How does an antibody grip a small surface where positive charges, negative charges and greasy side chains lie close together? That is the problem posed by this target, a HicA family addiction module toxin from Cyanophyceae. All structures and binding changes described here are computed predictions, not laboratory measurements.

Target: MPKLPRISGSEAVKALGRMGFYLDRQTGSHAVLKKPLVNESEEPCGEVVCVVPLHRELKTGTLAGVLKQAQVNPEEFISNL

Starting antibody Fv: VH: QVQLQESGPGLVKPSETLSLTCTVSGFSISRYILHWVRQAPGKGLEWLGVILSNGITKYNTPFTSRLTISVDTSKNQFSLKLSSVTAADTAVYYCARSISVDAFHWGQGTLVTVSS VL: EIVLTQSPDFQSVTPKEKVTITCRASQSLLADLHWYQQKPDQSPKLLIKHDSTLASGIPSRFSGSGSGTDFTLTINSLEAEDAATYYCQQMMFFPYTFGQGTKLEIK

HC and LC mark the binder's heavy and light chains, numbered sequentially along each chain rather than by an antibody scheme. At the start, LC aspartates pair with target K14 and R18, CDR-H1 meets target E42, and hydrophobic residues cover target Y22, L23 and P36. Each mutant is built on and compared with the template, the best design so far.

Swap in V to M at HC position 101 and the antibody ends up a stronger predicted binder. In CDR-H3, valine rests only against target G17. Methionine keeps that contact, adds a backbone hydrogen bond to it and reaches target Y22, probably thanks to its longer, flexible side chain. This mutant becomes the template.

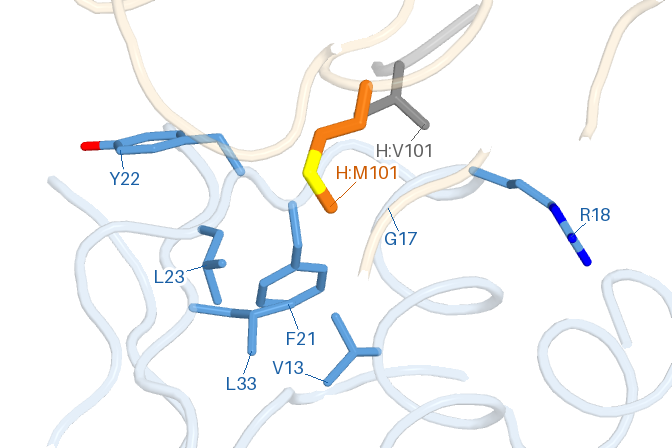
V to M at HC 101, with the old side chain gray, the new one orange and target residues, including G17 and Y22, blue. Only one of the repeated predictions is pictured each time, with dashes for its possible hydrogen bonds; the discussion ignores those that don't recur across predictions.

Changing D to S at LC position 32 is expected to leave a far weaker binder. This CDR-L1 aspartate forms salt bridges with target K14 and R18, which neutral serine cannot replace. That is the likely cause, though the mutant cannot be placed reliably on the target.

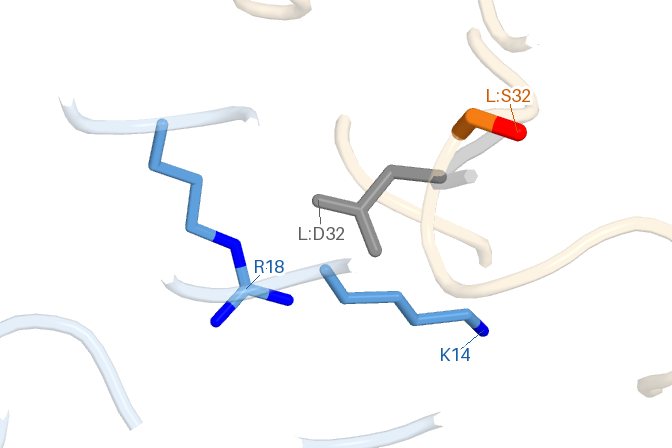
D to S at LC 32, overlaid on the template's pose beside target K14 and R18.

For M to S at HC position 101, the prediction is a setback. Serine still hydrogen bonds to the backbone of target G17 but gives up the packing against that residue and target Y22. Nonpolar reach seems to matter here.

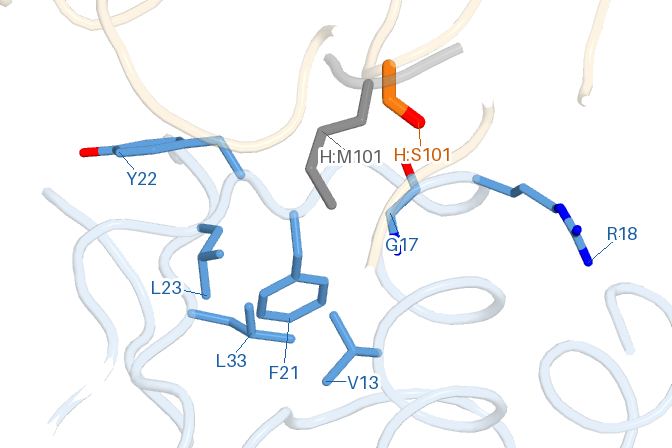
M to S at HC 101, near target G17, F21 and Y22.

With N to S at HC position 54, modelled engagement falls relative to the template. In CDR-H2, asparagine lies against target P36, whereas serine touches target E47. HC L52 also loses the proline, suggesting that this edge of the interface loosens.

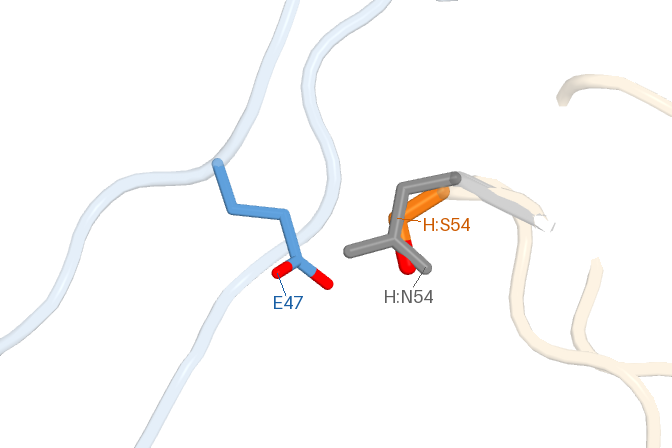
N to S at HC 54 beside target E47, with the template overlaid on the new pose.

Make the edit N to H at HC position 54 and predicted binding ends up far weaker. Histidine still meets target P36, while HC M101 loses target Y22. The ring may shift the binder, but the contacts do not fully explain so large a drop.

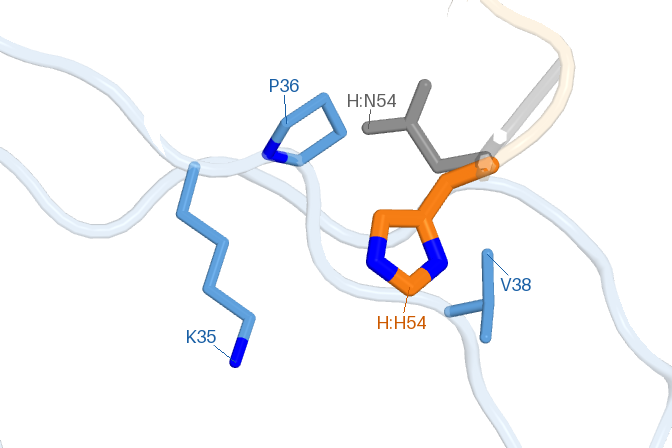
N to H at HC 54 near target K35, P36 and V38, with the template overlaid on the new pose.

Changing L to V at LC position 30 should, by prediction, leave a much weaker binder. In the template, this CDR-L1 leucine touches target Q26 and L54. Valine keeps the latter but trades the former for packing and a backbone hydrogen bond with target S10, which apparently cannot make up for its shorter reach.

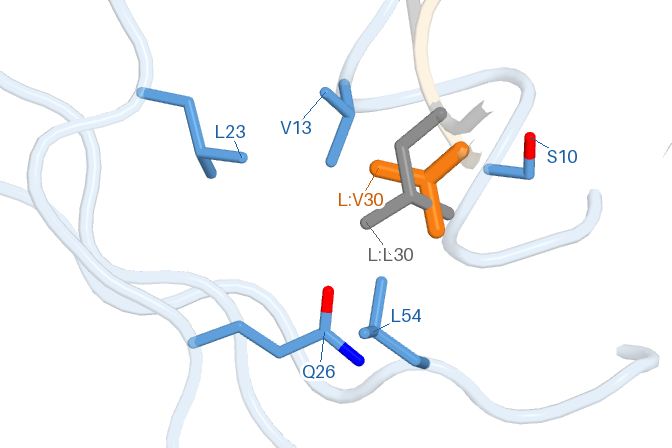
L to V at LC 30, among target S10, Q26 and L54.

The computed verdict on N to R at HC position 54 is a large setback. Asparagine sits against target P36, and a long, charged arginine may not fit there. No dependable binding arrangement emerges, so its contacts are unknown.

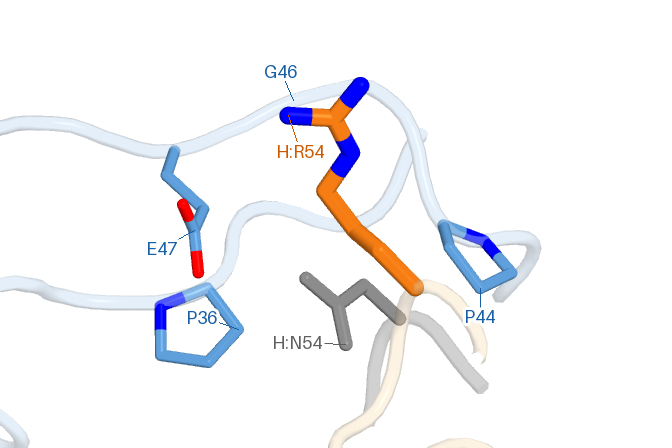
N to R at HC 54, near target P36, P44 and E47.

The effect of F to Y at LC position 93 is reduced engagement in the model. This CDR-L3 phenylalanine lies against target L23 and R25. Tyrosine keeps the leucine, loses the arginine and hydrogen bonds to target Q26. That bond may not repay the cost of stripping water from the hydroxyl.

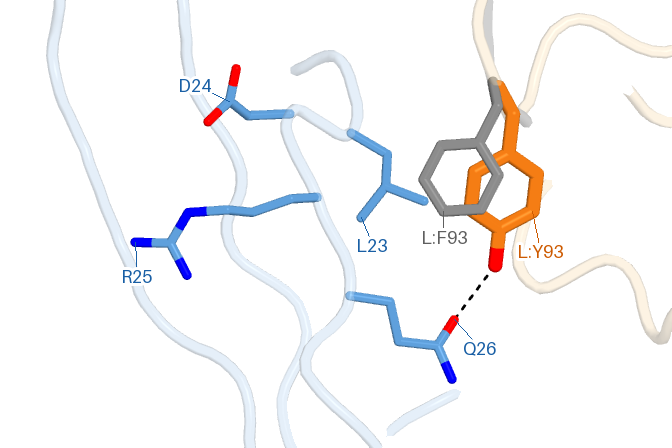
F to Y at LC 93, beside target L23, R25 and Q26.

Swap in N to D at HC position 54 and the antibody becomes a far weaker predicted binder. Aspartate has nearly the same shape and preserves contact with target P36, but it puts a negative charge near target E47. Repulsion is the likely penalty.

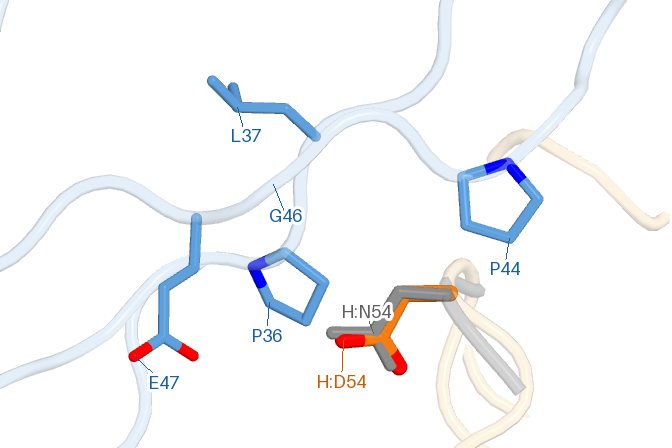
N to D at HC 54, near target P36 and E47.

Changing A to W at LC position 31 is expected to weaken binding greatly. This CDR-L1 alanine only grazes target K14, and with tryptophan the complex cannot be modelled with confidence. A light contact need not mean spare room, and the large ring may crowd the neighbouring salt bridges.

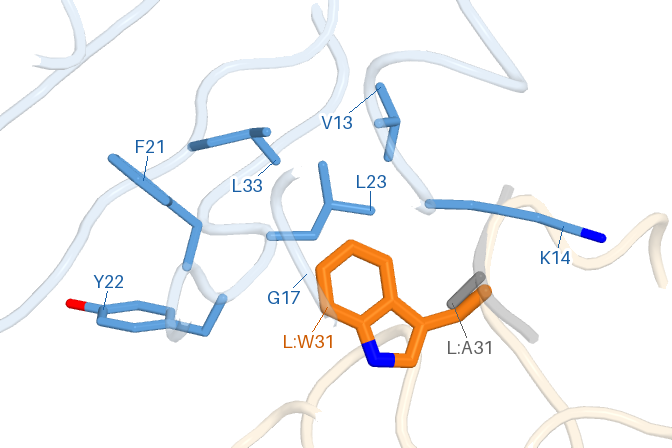
A to W at LC 31, with target V13, K14 and G17.

For S to D at HC position 30, the computed result is a setback. The CDR-H1 serine hydrogen bonds to target E42, while aspartate makes no lasting contact. Exchanging a donor for a like charge plausibly breaks the pairing.

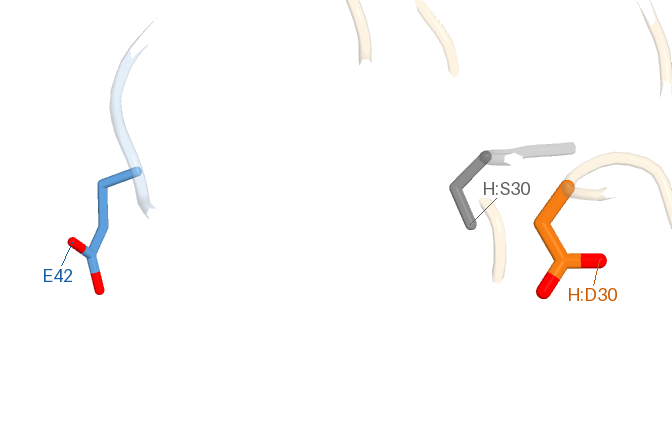
S to D at HC 30, beside target E42.

Together, I to F at HC position 33 and M to S at LC position 92 improve predicted engagement. In CDR-H1, isoleucine has no stable contact, whereas phenylalanine reaches target Y22 and P36, both natural partners for an aromatic ring. In CDR-L3, serine largely gives up methionine's contact with target L23, which HC M101 and LC L30 now touch. Neither edit can be credited alone, and both enter the template.

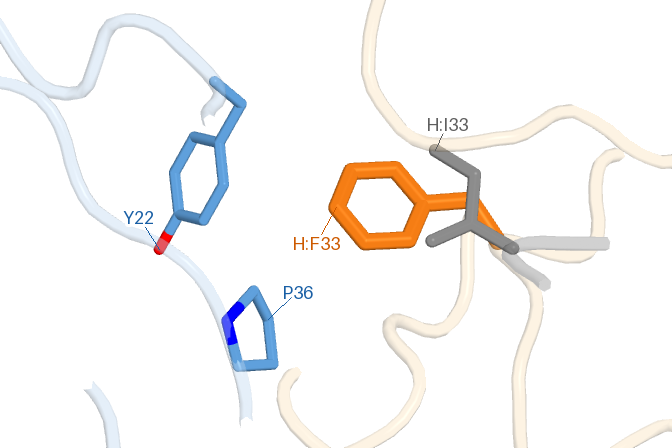
I to F at HC 33, with target Y22 and P36.

Swap in S to G at HC position 100 and predicted binding ends up far stronger. This CDR-H3 serine hydrogen bonds to the backbone of target G20, F21 and Y22, while glycine only brushes the surface. Its neighbours gain, however: HC M101 adds a backbone hydrogen bond to target G17 and packing with target F21, and HC D102 meets target R18. Glycine's small size and backbone freedom may let the loop settle better. The edit joins the template.

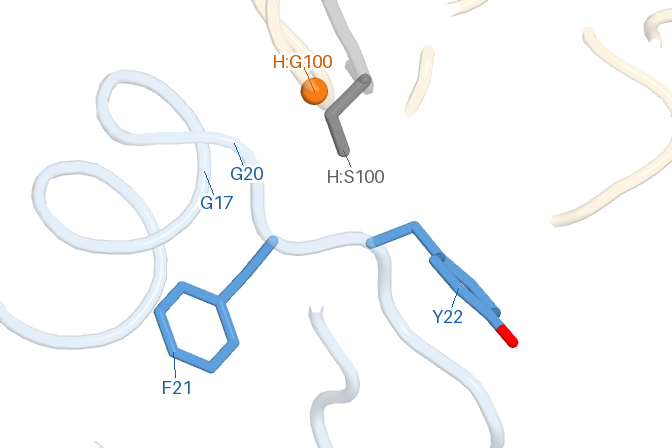
S to G at HC 100, near target G17, G20, F21 and Y22.

Changing G to L at HC position 100 leaves a far weaker binder in the model. Leucine presses on target G20, which glycine only skims, but HC M101 loses its hydrogen bond to target G17 and its contact with target F21. Bulk here seems to displace the loop.

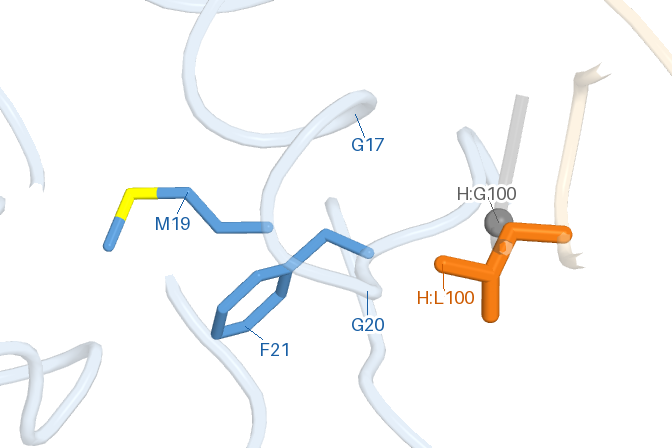
G to L at HC 100, near target G17, G20 and F21.

For G to K at HC position 100 with D to S at HC position 102, the prediction is a large setback. Lysine spreads over target R18, M19 and G20 and hydrogen bonds to the arginine's backbone. Serine loses aspartate's contact with that arginine, and HC M101 lets go of target L23. Crowding or a more positive loop beside a basic helix could be responsible, but the edits cannot be separated.

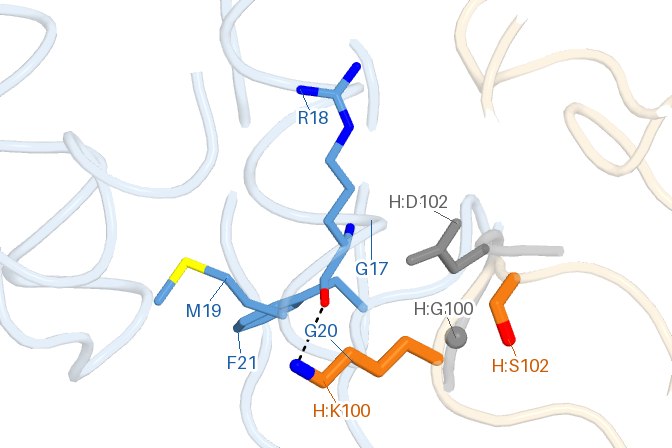
G to K at HC 100 and D to S at HC 102, with target R18, M19 and G20.

The joint effect of S to K at HC position 30 and S to I at LC position 92 is reduced predicted engagement. Lysine touches target E42 without serine's hydrogen bond or a new salt bridge. Isoleucine makes fuller contact with target L23, but HC M101 and LC L30 both lose it, perhaps through competition for space. Either edit could be the cause, and the template stays unchanged.

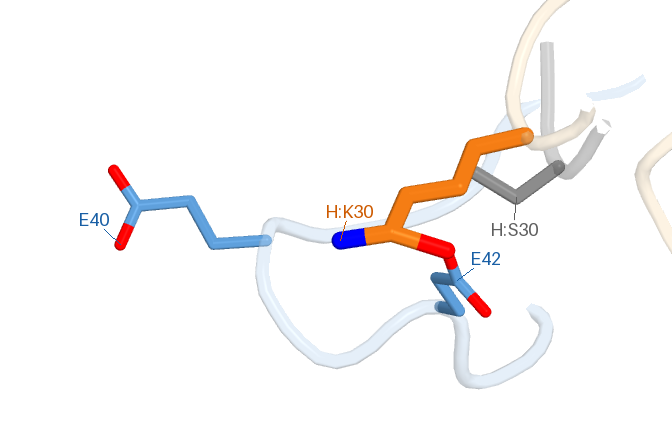
S to K at HC 30, near target E40 and E42.

The best design carries I to F at HC 33, S to G at HC 100, V to M at HC 101 and M to S at LC 92. It is predicted to bind far better than the start, with a confidently modelled interface.

Final design: VH: QVQLQESGPGLVKPSETLSLTCTVSGFSISRYFLHWVRQAPGKGLEWLGVILSNGITKYNTPFTSRLTISVDTSKNQFSLKLSSVTAADTAVYYCARSIGMDAFHWGQGTLVTVSS VL: EIVLTQSPDFQSVTPKEKVTITCRASQSLLADLHWYQQKPDQSPKLLIKHDSTLASGIPSRFSGSGSGTDFTLTINSLEAEDAATYYCQQMSFFPYTFGQGTKLEIK

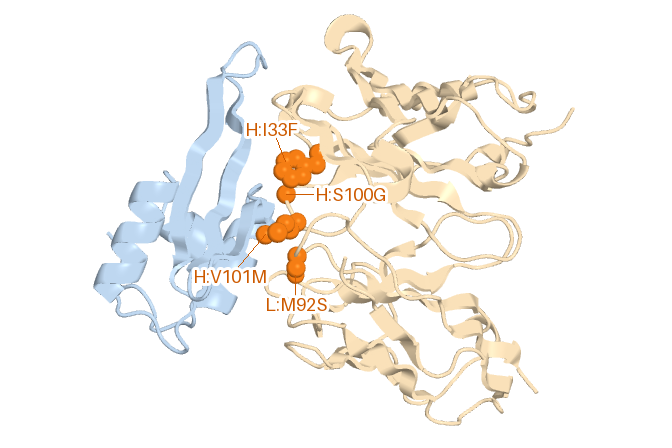
The whole final complex, with the target pale blue, the binder pale orange and side chains that differ from the start as orange spheres.

Against this target, the predictions favor hydrophobic cover for the patch formed by target F21, Y22, L23 and P36. Methionine at HC 101, leucine at LC 30 and phenylalanine at LC 93 supply it, alongside HC L52 and LC F94. Phenylalanine at HC 33 and serine at LC 92 are favored as a pair, and glycine at HC 100 appears to let CDR-H3 lie against the target's backbone.

Around that core, the predictions favor aspartates at LC 32 and 51 facing target R18 and K14, a small hydrogen bond donor at HC 30 for target E42, and neutral asparagine at HC 54. They argue against bulk at HC 100 or LC 31, shorter side chains at HC 101 or LC 30, and negative charge beside target E42 or E47. A new contact is best judged together with what it costs the neighbouring residues.